Binding an arginine-rich site on a BON domain with an antibody Fv

A protein surface crowded with arginine and lysine poses a chemical problem: a binder must pair with long, flexible, charged side chains while also covering the nonpolar patches between them. The site studied here, on a BON domain-containing protein from a Gammaproteobacteria bacterium, spread such a surface across helices, strands and loops. All structures and outcomes below were computed, not measured.

Target sequence: MVGSEGRTIGEYTDDRGIHTIVKVRLIKEASILARRINVDVHKGVVTLYGRVRSESERRRAKELVVTVKGVTTVEDRLLVRP

Starting Fv: VH: EVKLHQSGAELVNPGASVKISCKAPGYILLIDPVEWVKQRPGHGLEWIGEILALIGSTNYNEKFKDKATFTADTSSNTAYMQLSSLTSDDSAVYYCAKDGSGYWGQGTTVTVSS VL: DIELTQSPSSMYASLGERVTITCKASQDIYGFVNWFQQKPGKSPKTLIYHTDRLQDGVPSRFSGSGSGQDYSLIISSLEFEDMGIYYCLQTLTLPLTFGGGTKLELK

Residues are numbered sequentially along each chain, not by an antibody scheme, and those marked heavy or light belong to the binder. At the start, the heavy chain lay against the target's helical residues, including Lys23, Ile27 and Arg35, while the light chain covered its strands and loops, including Asp40, Tyr49, Arg77 and Leu79. Each round made two swaps in the best design so far, called the parent.

Round 1 changed heavy Ile28, which grazed target Thr20, to Leu, and light Phe32, which rested on target Gly50 and Leu79, to Trp. The pair was predicted to be severely damaging. No reliable binding arrangement emerged, so the contacts offered no explanation, though the larger indole may not have fitted where the phenyl ring lay.

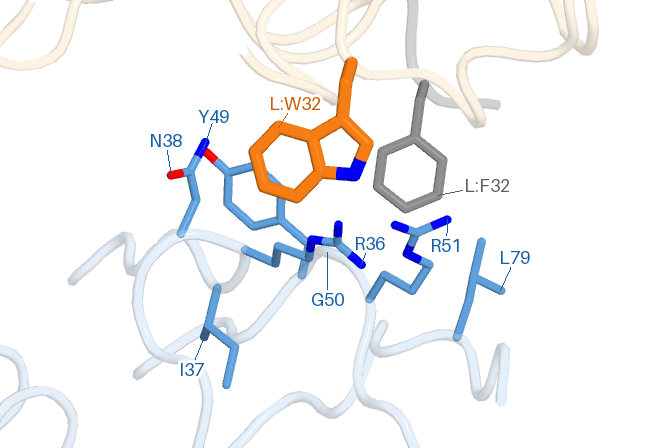
Light Phe32 to Trp near target Gly50, Arg51 and Leu79, with the old side chain gray, the new one orange and the target's residues blue. Here and below, any dashes link polar atoms that lie close in one sampled model; a bond that most other predictions lack is treated as absent in the text.

In round 2, heavy Ser57 to Asp replaced a hydrogen bond partner of target Arg35, and light Asp52 to Asn replaced a salt bridge partner of target Arg77. The swaps were predicted to be tolerated, and the parent stayed. Asp57 formed a salt bridge with Arg35, while Asn52 only brushed Arg77 and light His50 lost its hydrogen bonds there. One charge pair may have offset the other.

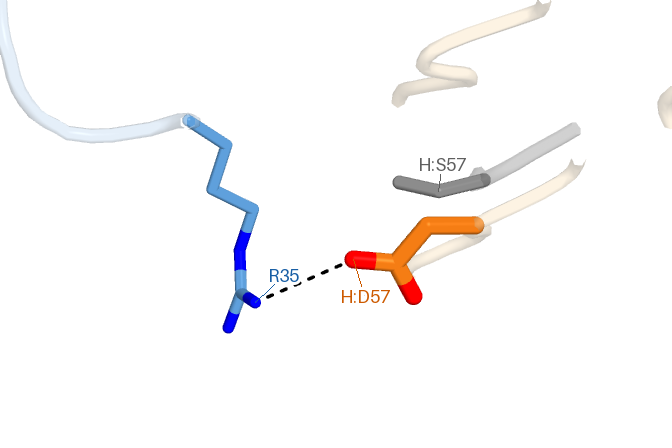
Heavy Ser57 to Asp beside target Arg35.

Round 3 tried light Tyr30 to Leu and light Leu92 to Thr. The tyrosine had covered target Leu79 and hydrogen-bonded to Arg81; the leucine had lain against target Arg51 and made a backbone hydrogen bond to it. The result was a predicted loss. Leu30 touched Leu79 and Arg81 but had no hydroxyl to offer, and the shorter Thr92 kept only the backbone bond. Either change could have loosened the hold on these loops.

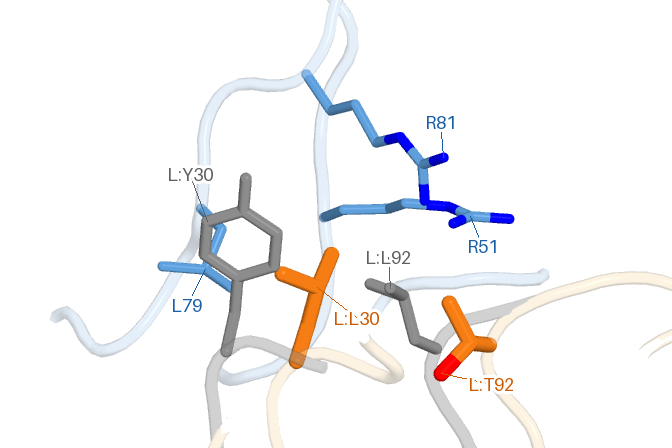
Light Leu92 to Thr and light Tyr30 to Leu with target Arg51, Leu79 and Arg81.

Round 4 again changed heavy Ser57, the hydrogen bond partner of target Arg35, to Asp, now with light Thr93 to Glu at a position that skimmed target Arg51. This was predicted to improve binding, and the design became the parent. Asp57 paired with Arg35, heavy Glu35 and Glu50 reached target Arg36, and Glu93 lay loosely near target Arg51 and Arg81. Adding acids near arginines, this time without removing one, probably helped, though neither swap was tested alone.

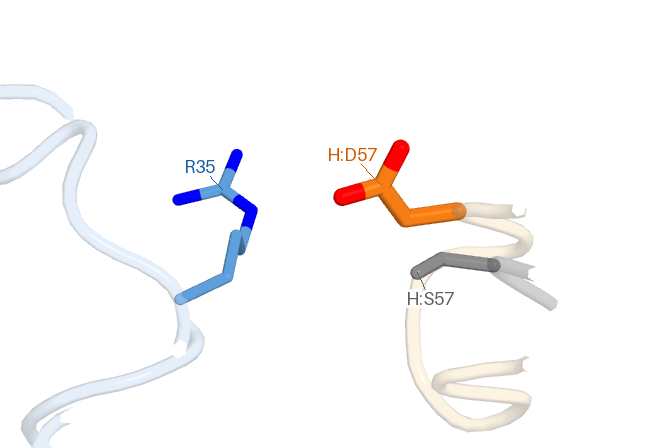
Heavy Ser57 to Asp next to target Arg35.

In round 5, heavy Asp32, salt-bridged to target Lys23, became Phe, and light Leu92, now only glancing off target Arg51, Leu79 and Arg81, became Ile. Binding was predicted to diminish. Phe32 found no lasting contact, whereas Ile92 behaved much like leucine, making the lost lysine pairing the likelier cause.

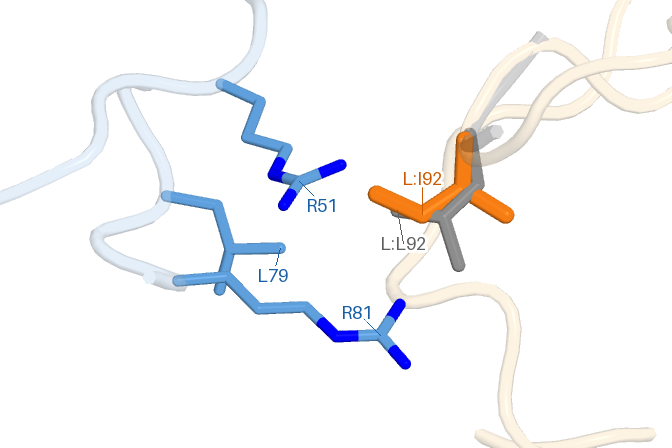
Light Leu92 to Ile near target Arg51, Leu79 and Arg81.

Round 6 combined light Tyr49 to Phe with light Arg53 to Gly. This framework tyrosine had leaned on target Tyr49 and Asp40 and hydrogen-bonded to the latter. The arginine had formed a salt bridge with Asp40 and touched target Thr47, close to the like charge of target Arg77. The pair was predicted to impair binding. Phe49 kept only the contact with the target's tyrosine, and Gly53 held nothing. Leaving Asp40 without these partners probably outweighed any relief from repulsion.

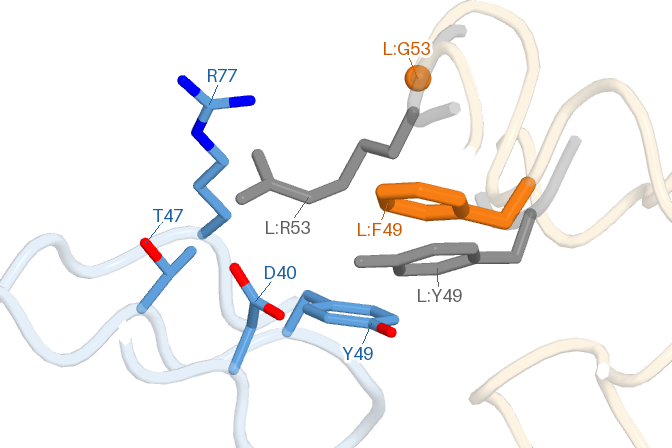
Light Arg53 to Gly and light Tyr49 to Phe with target Asp40, Thr47, Tyr49 and Arg77.

Round 7 took light Tyr49, on target Asp40 and Tyr49, to His, and light Leu92, at the fringe of the target's loops, to Pro. A predicted loss followed. His49 preserved the tyrosine's contacts, but Pro92 lost touch, the Fv shifted, and light Arg53 parted from Asp40. Proline's rigid backbone or the smaller histidine ring might have caused the movement.

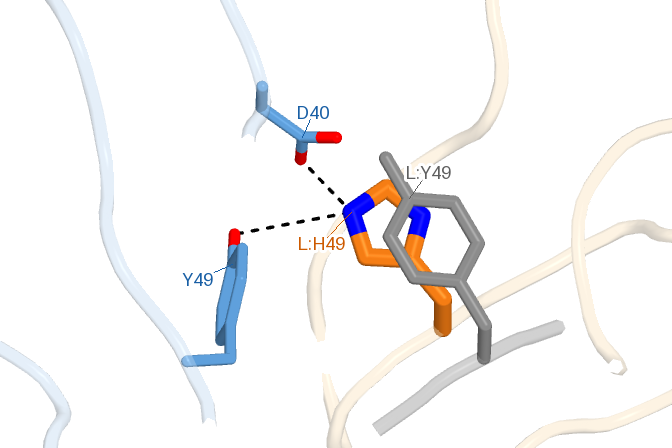
Light Tyr49 to His beside target Asp40 and Tyr49.

At the same positions, with the same parent contacts, round 8 tried light Tyr49 to Asn and light Leu92 to Trp. These swaps were predicted to be damaging. Trp92 spread over target Arg51, Leu79 and Arg81, but light Phe32 lost Leu79, and Asn49 missed target Asp40 and hardly reached target Tyr49. The extra bulk apparently could not make up for what was lost.

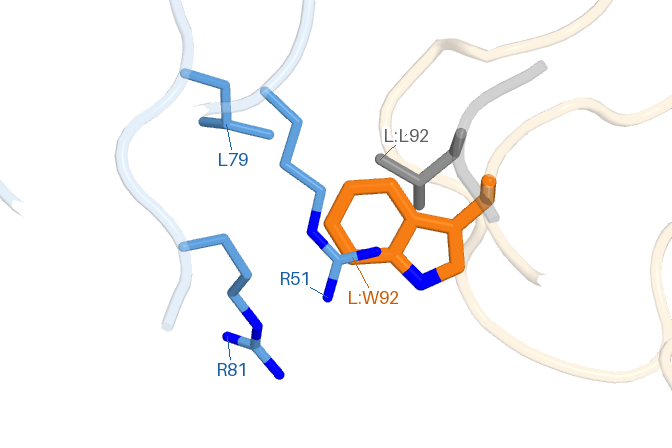
Light Leu92 to Trp with target Arg51, Leu79 and Arg81.

Round 9 changed heavy Pro33 to Asn and heavy Asp99 to Gly. The proline had only brushed target Arg35 and Arg36, and the aspartate target Asn38. The pair was predicted to boost binding and was carried into the new parent. Asn33 lay against Arg35 and hydrogen-bonded to its backbone, which a proline side chain cannot do, and light Leu92 regained its backbone bond to target Arg51. The new amide was a plausible cause, but Gly99, still barely in contact, might have helped by freeing its loop.

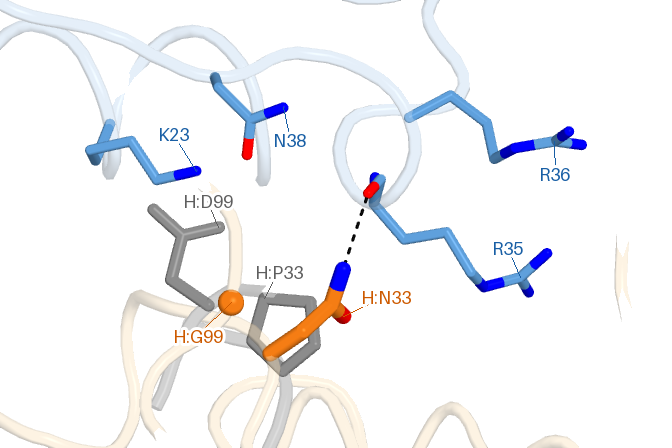
Heavy Pro33 to Asn and heavy Asp99 to Gly with target Lys23, Arg35, Arg36 and Asn38.

In round 10, heavy Leu54, resting on target Ile27, became Pro, and light Arg53, paired with target Asp40, became Val. The outcome was a large predicted loss. Pro54 still touched Ile27, but neighbouring heavy Leu52 no longer did, and Val53 lay against target Arg77 with no charge for Asp40. Both the hydrophobic patch and the charge pairing seemed to suffer.

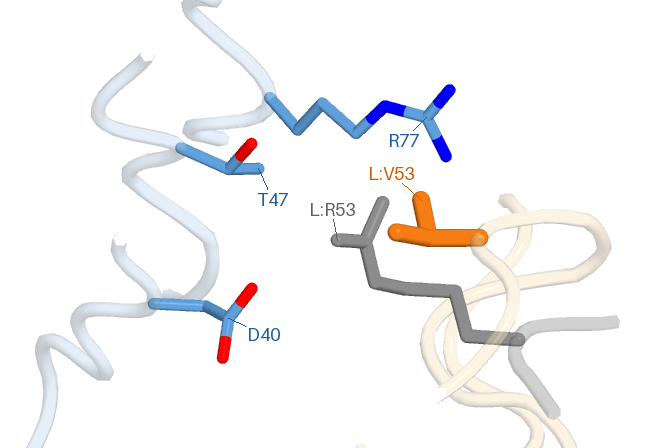
Light Arg53 to Val near target Asp40, Thr47 and Arg77.

Round 11 changed heavy Asp57, salt-bridged to target Arg35, to Glu, and light Phe32, on target Gly50 and Leu79, to Leu. This was predicted to impair binding sharply. Glu57 kept the bridge, but heavy Asn33 stopped resting on Arg35. Leu32 lost Leu79, and light Glu93 lost a salt bridge it had by then formed with target Arg81. Together with round 1, this suggested a close fit for phenylalanine, although both tests included a second swap.

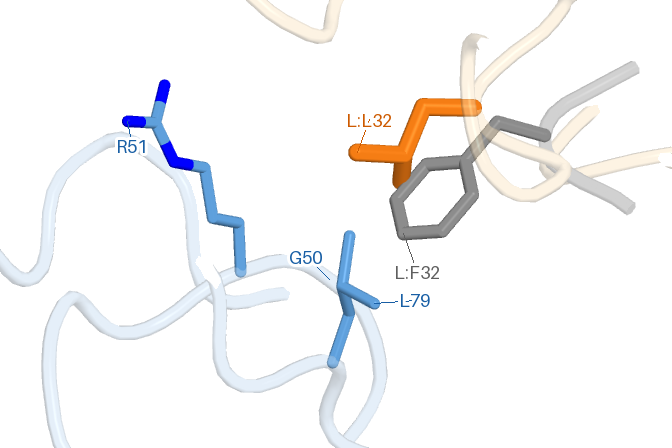
Light Phe32 to Leu beside target Gly50, Arg51 and Leu79.

Round 12 tested heavy Ile31 to Val, where the isoleucine touched target Thr20 and Lys23, and heavy Asn33 to His, where the amide bonded to the backbone of target Arg35. Binding was predicted to diminish. The shorter valine lost Thr20, and histidine stayed against Arg35 without the hydrogen bond, so reach and geometry may both have mattered.

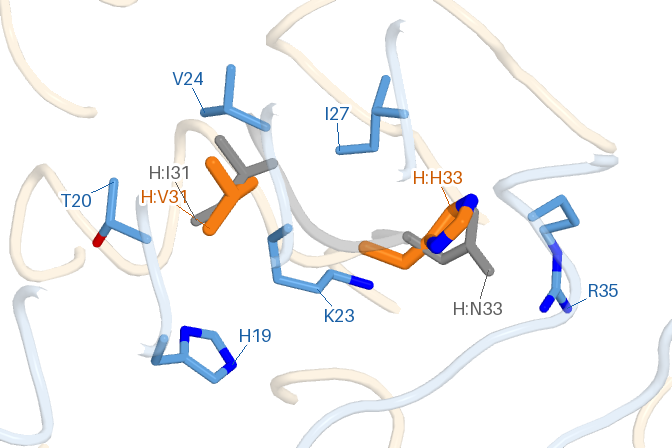
Heavy Ile31 to Val and heavy Asn33 to His with target Thr20, Lys23 and Arg35.

In round 13, heavy Ser101, which grazed target Tyr49, became Tyr, and light Arg53, the partner of target Asp40, became Lys. The change was predicted to be damaging. Tyr101 found no stable contact, Lys53 paired with target Glu75 instead, and heavy Leu52 left target Ile27. Positive charge alone did not appear to reproduce what arginine did.

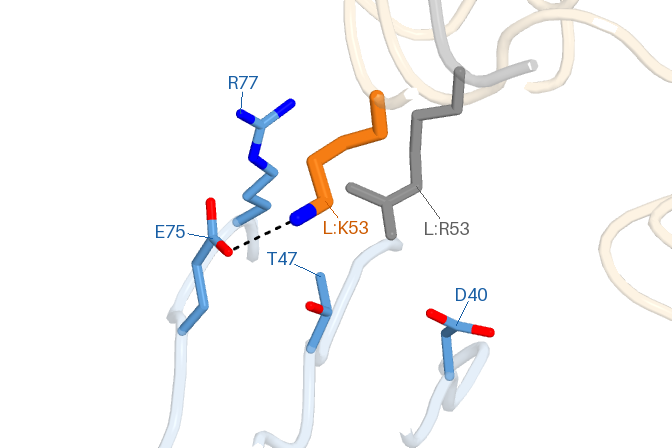
Light Arg53 to Lys with target Asp40, Thr47, Glu75 and Arg77.

Round 14 swapped heavy Asp57 to Gln and light Arg53 to His, residues that had formed salt bridges with target Arg35 and Asp40 respectively. A heavy predicted loss resulted. Gln57 offered Arg35 a neutral hydrogen bond, heavy Asn33 lost its hold on that arginine, and His53 lay against target Arg77. Giving up charge pairs on both sides of the site was the likely cost.

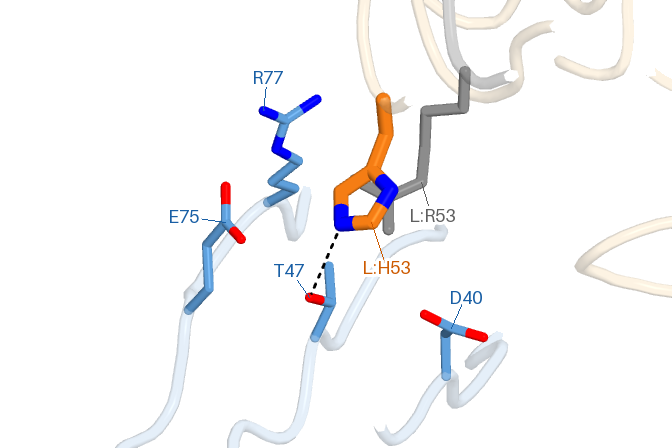
Light Arg53 to His near target Asp40, Thr47, Glu75 and Arg77.

Round 15 changed heavy Ser101, at the edge of target Tyr49, to Asn, and light Leu94, which had no consistent target contact, to Asn. The pair was predicted to be advantageous and became the parent. Neither asparagine added a contact, but heavy Ile31 gained a backbone hydrogen bond to target Lys23, and heavy Glu50 and Leu52 settled against target Arg35 and Ala34. Any effect was probably indirect, and the contacts did not reveal how it arose.

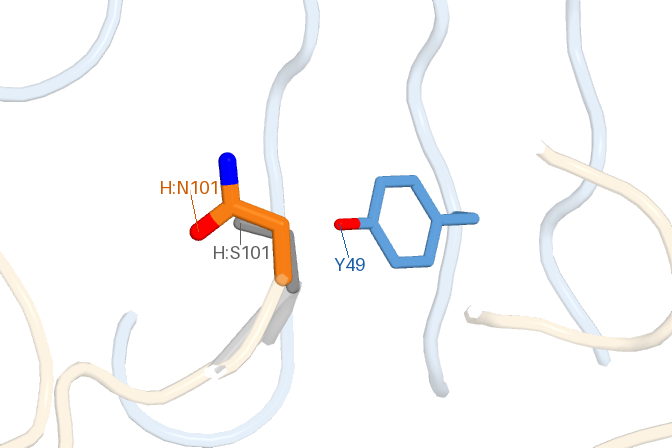
Heavy Ser101 to Asn near target Tyr49.

Round 16 returned heavy Asn101, still skimming target Tyr49, to Ser, and changed light Asp52, paired with target Arg77, to Glu. Predicted binding was essentially unchanged, and the parent stayed. Ser101 remained peripheral and Glu52 kept the salt bridge, suggesting that either acid served and that Asn101 was not essential.

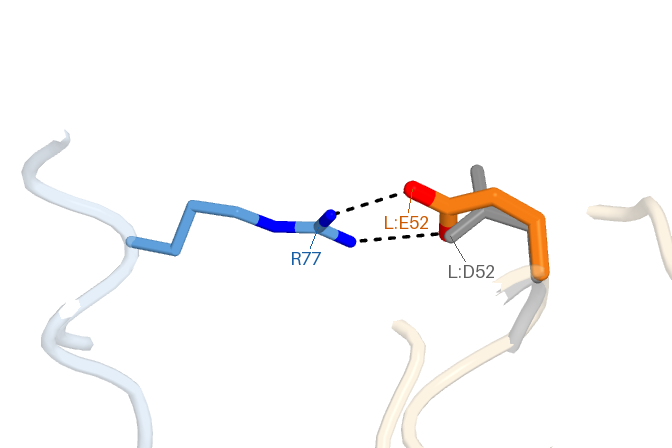
Light Asp52 to Glu beside target Arg77.

The best design was therefore that of round 15, carrying heavy Asn33, Asp57, Gly99 and Asn101 with light Glu93 and Asn94. It was predicted to bind far better than the start, with a confidently modelled interface.

Final Fv: VH: EVKLHQSGAELVNPGASVKISCKAPGYILLIDNVEWVKQRPGHGLEWIGEILALIGDTNYNEKFKDKATFTADTSSNTAYMQLSSLTSDDSAVYYCAKGGNGYWGQGTTVTVSS VL: DIELTQSPSSMYASLGERVTITCKASQDIYGFVNWFQQKPGKSPKTLIYHTDRLQDGVPSRFSGSGSGQDYSLIISSLEFEDMGIYYCLQTLENPLTFGGGTKLELK

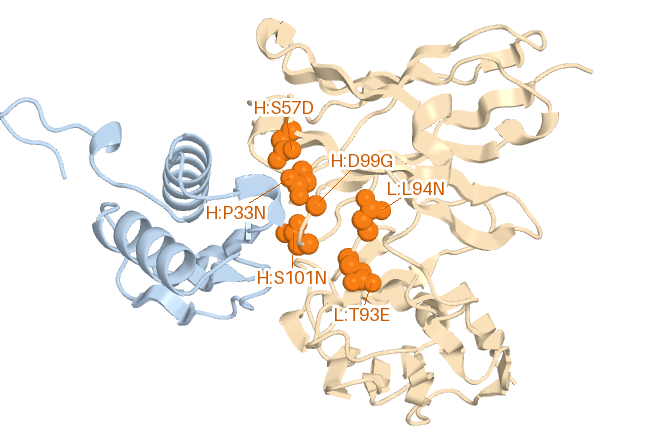
The whole final complex, with the target pale blue, the binder pale orange and side chains that differ from the start as orange spheres.

The predictions favored acids facing the target's basic residues: heavy Asp32 at Lys23, heavy Glu50 and Asp57 at Arg35, light Asp or Glu52 at Arg77, and light Glu93 at Arg81. They also favored a small amide, heavy Asn33, at the backbone of target Arg35, and light Arg53 with light Tyr49 at target Asp40. Nonpolar contact came from heavy Ile31 on target Thr20 and Lys23, heavy Leu52, Leu54 and Ile55 around target Ile27, and light Tyr30 and Phe32 on target Leu79. Since swaps came in pairs, the warnings for single positions remained inferences, but the predictions argued against replacing light Arg53, Tyr49 or Leu92, resizing light Phe32, stripping the charge from heavy Asp32 or Asp57, and putting proline into the contact loops.